Our target is a DUF3263 domain-containing protein from Mycobacteriaceae.

Here is its sequence: MLLQERETTMHLDWYDRGILTFVLGCATGAEPSNDASLAQFGITTPRVMRRFDAVLDAVRSHQFPLDDADLTLVHQAVDYRDHMPRTG

And here is our starting nanobody, numbered sequentially along the chain: QVQLQESGGGLVQAGGSLRLSCAASGSSISNLAAGWYRQAPGKQREFVAISFVLGTDYAGSVKGRFTISRDNAKNTVYLQMNSLEPEDTAVYYCNVFNRGTHYWGQGTQVTVSA

A model of the two together, with the target as the first chain:
């Protein structure tokens, strides 16, 4: 059986990388403005934040074999979320 | 680098169904987020649905009525629209997000008559 690293090695899509980097670019404890979220992604800030959480939860739940750059980004995003005021 | 062509729009009575297609060329979209936005006359373009590598999402106003899907072999994204309402009347745009840039199609008109 051939190695399946190619098929099981995954990357975040550019939208989800964009979501993570966009939120990480805000000051600690701040969220992006609705205007910035609409300009960048065409969605409101509440939807951006829900996607941010959903990406982190999906990566954790499925244990995707992400490359090192995407794993680093996810770890930074998890750390950021852990240091935010409670979101519920 | 990605070109998008929508099709499948038209005139339909309320309660009816349409299926939109978005054929992509120039790059494979299988590892990209691809989705649909719409713009009604006098309104801002609004989010409708998106297919991520890691799931899907829908605007609240269309959830349960619209379904996004893909056929990666055809490099195509679909929007199945059921239970259409006059308020769904808009130009529907396909969108792909690649390397920080949104790529847009020319749009397809959907008109839902009462």

None of these binders has been made or tested, so every structure and every effect on binding is a prediction.

## Trial 1: H102N

Predicted engagement of the target wanes with H102N. The binder's His102, in CDR3, hydrogen-bonds to the backbone of target Gln40 and rests against target Phe41. Asparagine only grazes Gln40. It is polar too, but it probably lacks the reach and flat surface of the ring. The starting design remains our template, the best design so far, on which each new mutation is made.

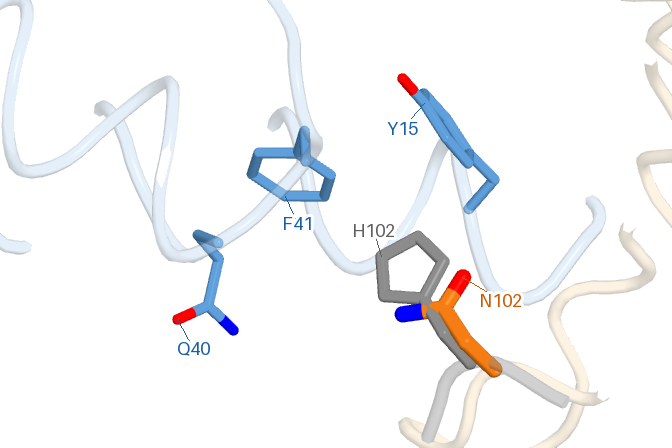
Here is H102N beside target Tyr15, Gln40 and Phe41, with the old side chain in gray, the new one in orange and the target's residues in blue. Each close-up shows one of several predicted models, with close polar atoms joined by dashes; the text follows the consensus of the predictions, so the two can differ.

## Trial 2: F52K

Were the binder to take on F52K, we would expect a large loss of binding. Phe52, in CDR2, lies against target Tyr15 and Arg51, and with lysine there the binder can no longer be placed reliably on the target. Losing the ring plausibly costs packing, and a positive charge near Arg51 may add to the damage. We keep the phenylalanine.

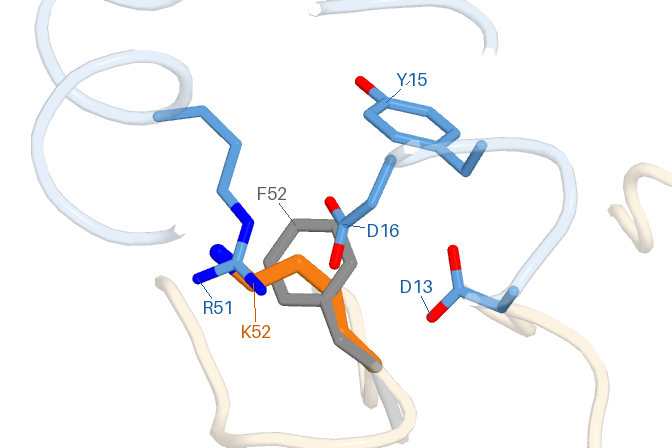
The F52K variant is laid onto the template's pose, near target Asp13, Tyr15, Asp16 and Arg51.

## Trial 3: R99N

Swap in R99N and we end up with a weaker predicted binder. Both arginine and asparagine at this CDR3 position touch target Trp14, so the contacts alone don't explain the difference. Perhaps the long, positively charged arginine is a better partner for the electron-rich indole ring. Arg99 stays.

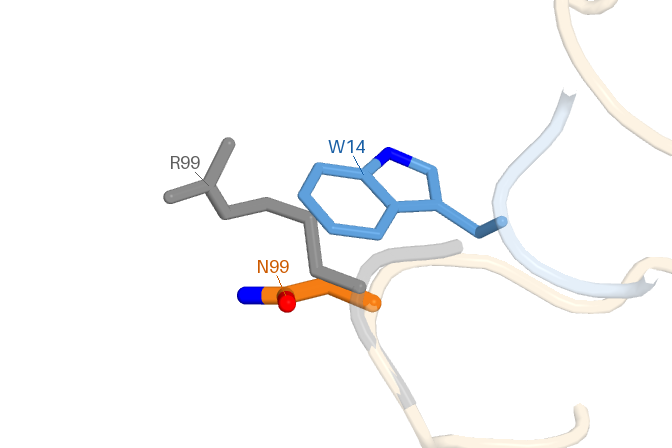
We see R99N next to target Trp14.

## Trial 4: G100Y

Our prediction for G100Y is enhanced affinity. Gly100, in the binder's CDR3, makes no consistent contact with the target, whereas tyrosine settles against Trp14, Arg17 and Gly18 on a target helix. The likely benefit is newly buried surface: target Gly18 has no side chain, which can leave room for a ring to lie close. G100Y joins the template.

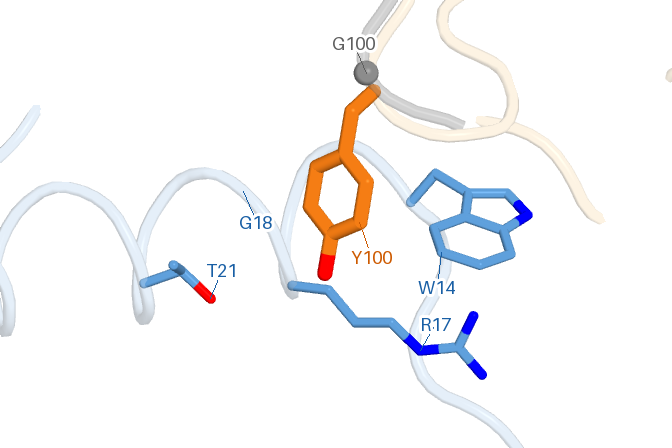
This is G100Y with target Trp14, Arg17, Gly18 and Thr21.

## Trial 5: L54I

The L54I mutation is about neutral for predicted binding. Leucine and isoleucine at this CDR2 position both touch target Phe64, and both make a backbone hydrogen bond to target Arg51. That bond doesn't directly involve the side chain, and the two residues offer similar hydrophobic bulk, which may be why so little changes. The template keeps Leu54.

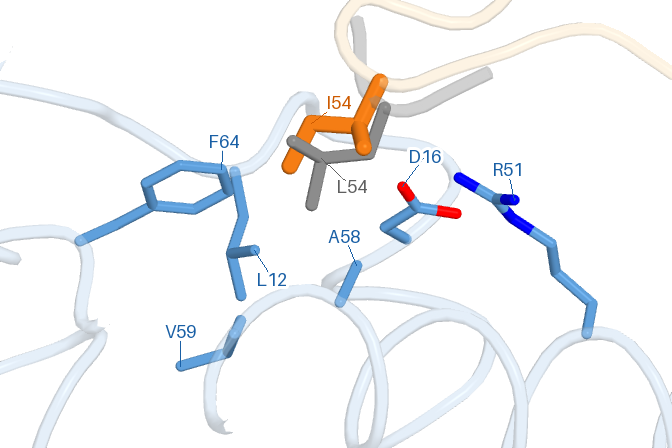
L54I appears among target residues including Leu12, Arg51 and Phe64.

## Trial 6: F97V

With F97V, modelled engagement of the target intensifies. Phe97, in CDR3, contacts target Trp14, Tyr15 and Phe41; valine keeps Trp14 and Tyr15 but gives up Phe41. Elsewhere, binder Leu54 picks up target Met10, and binder His102 picks up target Tyr15. So a smaller side chain may let the surrounding interface settle more comfortably. We carry F97V forward.

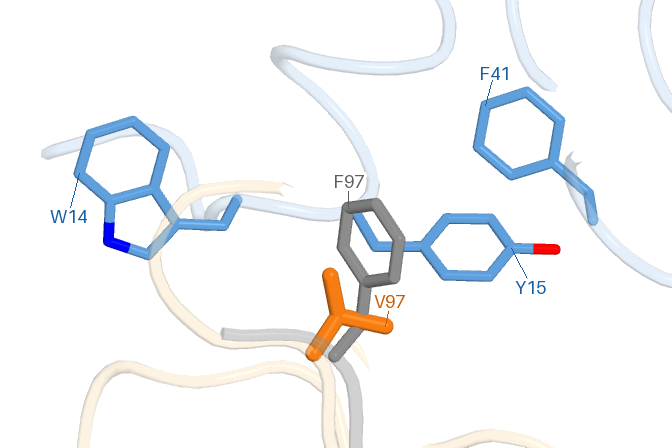
Here F97V faces target Trp14, Tyr15 and Phe41.

## Trial 7: A33N+N98S

Were the binder to take on A33N+N98S, the predicted result would be a severe loss of binding. In the template, Ala33 of CDR1 sits against target Asp13 and Tyr15, while Asn98 of CDR3 hydrogen-bonds to target Trp14. The variant has no dependable bound arrangement. Asparagine may crowd the alanine's niche, or serine may fall short of the hydrogen bond, but we can't separate the two. Neither is kept.

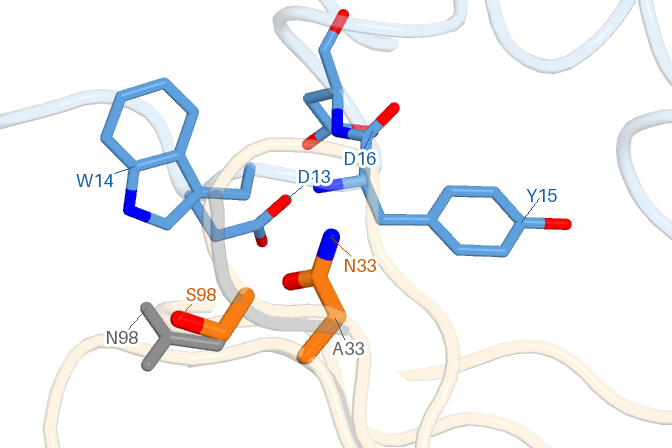
The A33N+N98S variant is superimposed on the template's pose, beside target Asp13, Trp14, Tyr15 and Asp16.

## Trial 8: I50F+L54I

Swap in I50F+L54I and the binder comes out stronger in the prediction. In CDR2, Phe50 contacts target Tyr15, as Ile50 does in the template. Position 54 keeps its backbone hydrogen bond to target Arg51, while trading target Met10 and Ala58 for Phe64. Binder Tyr37 gains a hydrogen bond to target Tyr15, and binder Phe52 now touches target Asp13, although binder His102 loses its bond to the backbone of target Gln40.

Since L54I alone is about neutral on an earlier template, ring packing between Phe50 and Tyr15 is a tempting explanation. But neither mutation is isolated on this template, so the gain belongs to the pair, and both go forward.

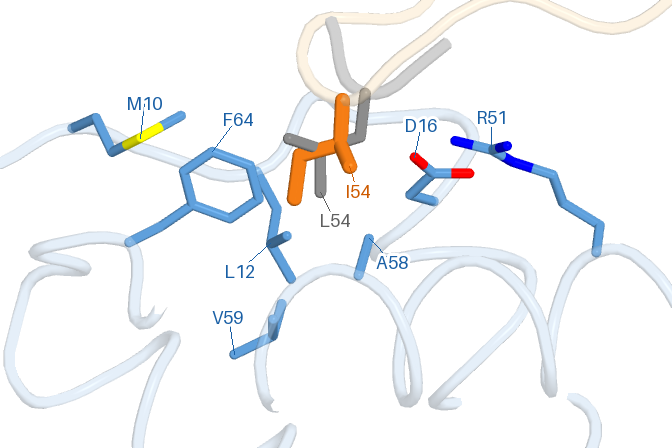
The L54I half of the pair is shown with target residues including Met10, Arg51, Ala58 and Phe64.

## Trial 9: V53H

The V53H mutation badly hurts predicted binding. Val53, in CDR2, nestles against target Asp13 and hydrogen-bonds to it through the binder's backbone. With histidine, the binder's position becomes uncertain. You might expect histidine to pair well with aspartate, but its larger ring may prevent the close approach that the backbone bond needs. We stay with valine.

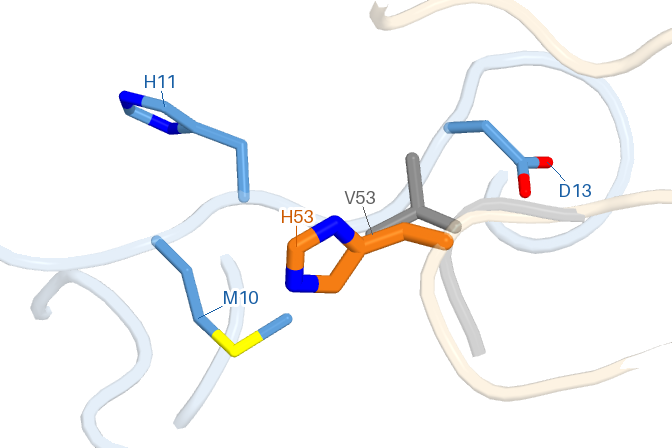
The V53H variant is placed on the template's pose, next to target Met10, His11 and Asp13.

## Trial 10: F52E+Y58D

Computed engagement of the target falls sharply with F52E+Y58D. The template's Phe52 contacts target Asp13, Tyr15 and Arg51, while its Tyr58 only brushes target Arg47. No convincing complex emerges for the variant. Acids might look like good partners for those arginines, but glutamate also removes a ring and would put negative charge near Asp13. Either mutation could contribute, and we leave both behind.

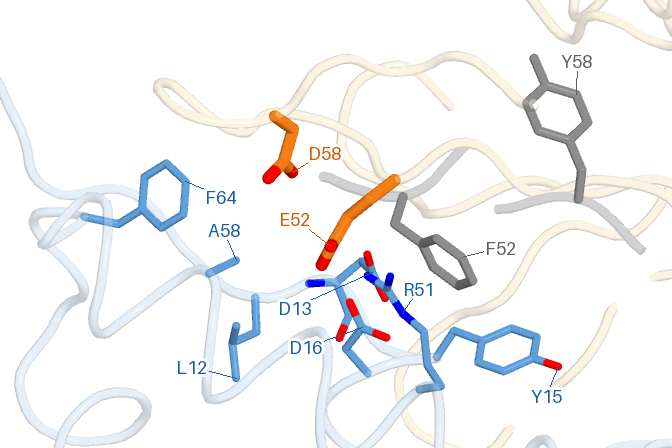
The F52E+Y58D variant is overlaid on the template's pose, with target residues including Asp13, Tyr15 and Arg51.

## Trial 11: F52V

If the binder took on F52V, we would expect much weaker binding. Valine keeps the position hydrophobic, yet once again the binder has no well-defined placement. Taken with the lysine result, this suggests that charge is only part of the story: spanning target Asp13, Tyr15 and Arg51 seems to take the size and flat shape of phenylalanine. The template is unchanged.

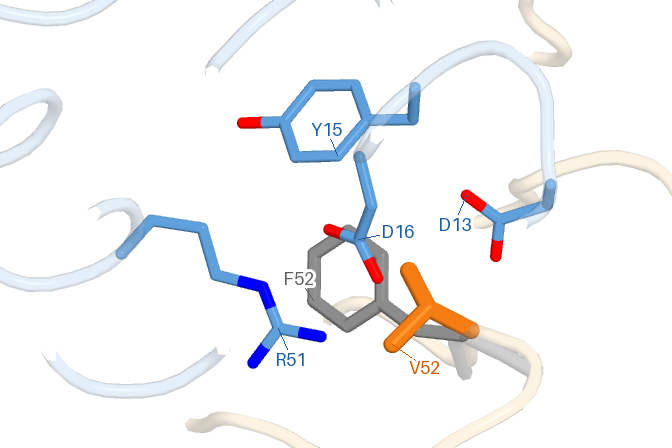
Here we have F52V with target Asp13, Tyr15, Asp16 and Arg51.

## Trial 12: L32F+Y58N

Swap in L32F+Y58N and we get a far weaker predicted binder. Leu32, in CDR1, only skims target Asp13 and Trp14, whereas phenylalanine leans on Trp14. In CDR2, Asn58 makes a backbone hydrogen bond to target Arg47, which Tyr58 hardly reaches. Binder Phe52 also gains target Asp16, and binder Ile54 gains target Leu12.

But CDR3 pays a price. Asn98 loses its hydrogen bond to target Trp14, and Tyr100 lets go of target Trp14 and Arg17. Those losses apparently outweigh the gains, though we can't assign them to either mutation alone. We keep neither.

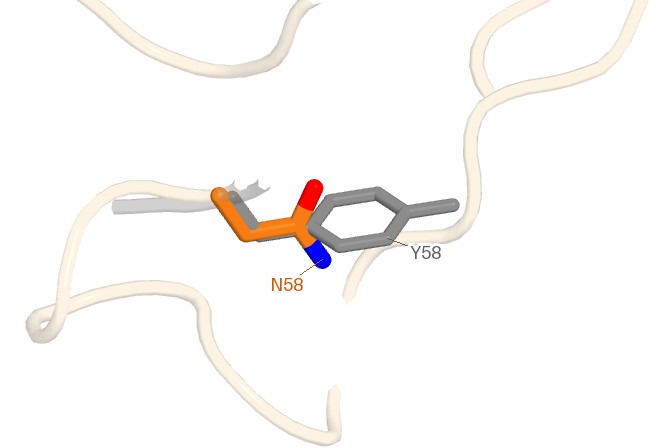
This view shows Y58N, with no target residue near enough to be drawn.

## Trial 13: V97L

For V97L, the prediction reads as reduced affinity. Leucine touches target Trp14 and Tyr15 just as valine does, and binder His102 regains its bond to the backbone of target Gln40. Again, however, binder Asn98 loses its bond to target Trp14, and binder Tyr100 leaves target Trp14 and Arg17. The extra bulk may nudge CDR3 away from that helix. Val97 stays.

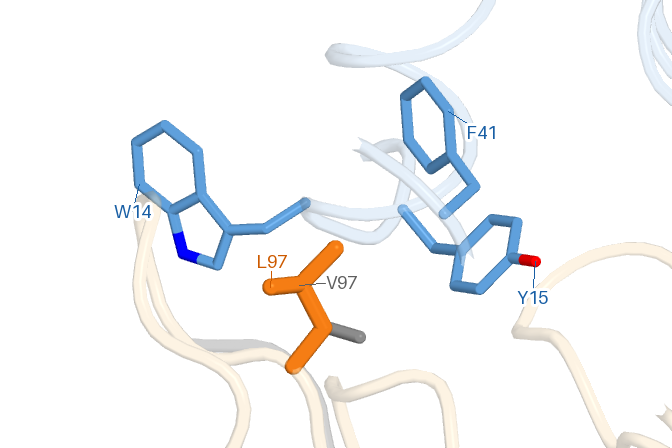
V97L is drawn alongside target Trp14, Tyr15 and Phe41.

## Trial 14: A59E

The A59E mutation leaves predicted binding about where it is. Alanine and glutamate at this CDR2 position both make only glancing contact with target Arg47. No salt bridge appears, so a nearby opposite charge seems to offer little on its own, perhaps because the glutamate remains surrounded by water. The template retains Ala59.

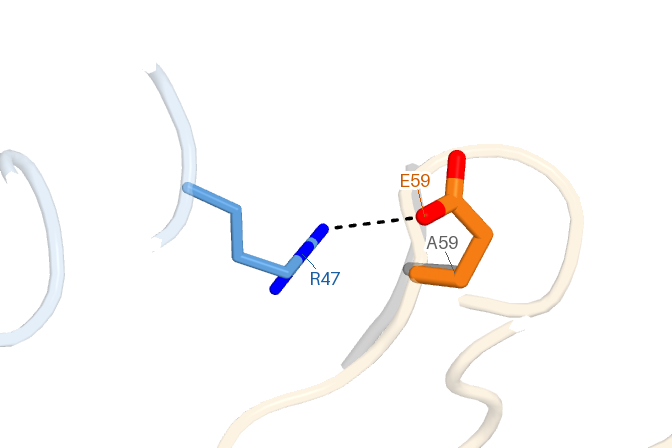
We see A59E near target Arg47.

## Trial 15: I54M+V97M

Predicted engagement of the target weakens with I54M+V97M. Binder Met54 keeps the backbone bond to target Arg51 and the contact with Phe64, and adds target Leu12, Val59 and Leu66. Binder Met97 reaches target Phe41 as well as Trp14 and Tyr15, and binder His102 recovers its bond to the backbone of target Gln40.

The added contacts don't account for the loss. Holding flexible methionines still may be costly, and extra bulk at position 97 would fit the earlier pattern, but this trial isolates neither mutation. Both are dropped.

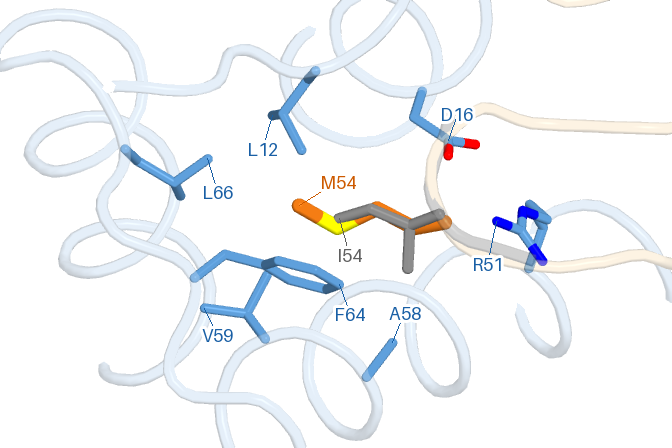
The I54M half of the pair appears with target residues including Leu12, Arg51, Val59, Phe64 and Leu66.

## Trial 16: L32I+D57N

Were the binder to take on L32I+D57N, the computed result would be a steep loss of binding. The template's Leu32 has only marginal contact with target Asp13 and Trp14, while its Asp57 forms a salt bridge with target Arg47. The variant's placement is too uncertain to interpret. Neutralizing the aspartate is the natural suspect, although the change at position 32 may matter too. Neither enters the template.

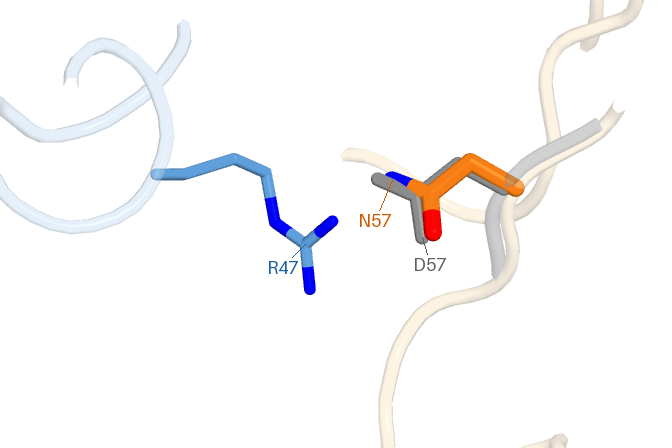
D57N is shown by target Arg47, with the variant laid onto the template's pose.

## The final design and what the target wants

Our best design carries I50F+L54I+F97V+G100Y. It is predicted to bind far better than the starting nanobody, and its interface is modelled with confidence.

Here is its sequence: QVQLQESGGGLVQAGGSLRLSCAASGSSISNLAAGWYRQAPGKQREFVAFSFVIGTDYAGSVKGRFTISRDNAKNTVYLQMNSLEPEDTAVYYCNVVNRYTHYWGQGTQVTVSA

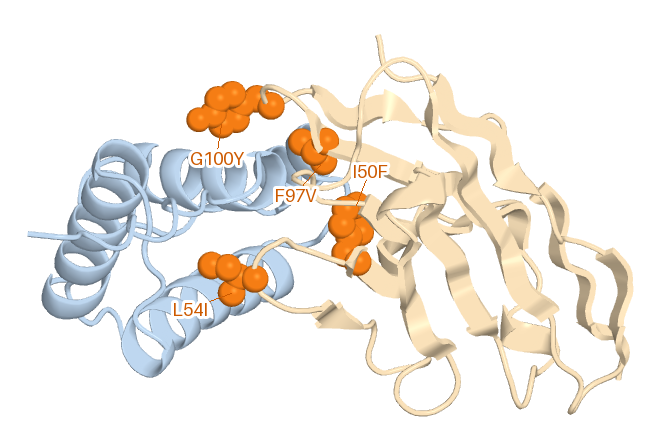
The whole final complex has the target in pale blue and the binder in pale orange, with side chains that differ from the start as orange spheres.

So what do the predictions favor? First, a binder that surrounds target Trp14 and Tyr15. Around Trp14, they favor a compact valine at binder position 97, the hydrogen bond from Asn98, arginine at 99, and a tyrosine at 100 that extends to target Arg17 and Gly18. Around Tyr15, the favored design sets a small Ala33 and the rings of Tyr37, Phe50, Phe52 and His102, with especially clear support for Phe52.

Second, they favor keeping CDR2 anchored. Binder Val53 and Ile54 are modest hydrophobic residues whose backbones bond to target Asp13 and Arg51, respectively. The binder's acidic Asp57 pairs with target Arg47, while its framework Phe47 covers target Ile43 and Arg47.

Finally, the predictions argue against a charged or small residue at binder position 52, histidine at 53, side chains larger than valine at 97, and asparagine at 99 or 102. They also disfavor new contacts that come at the expense of CDR3's hold on target Trp14 and Arg17.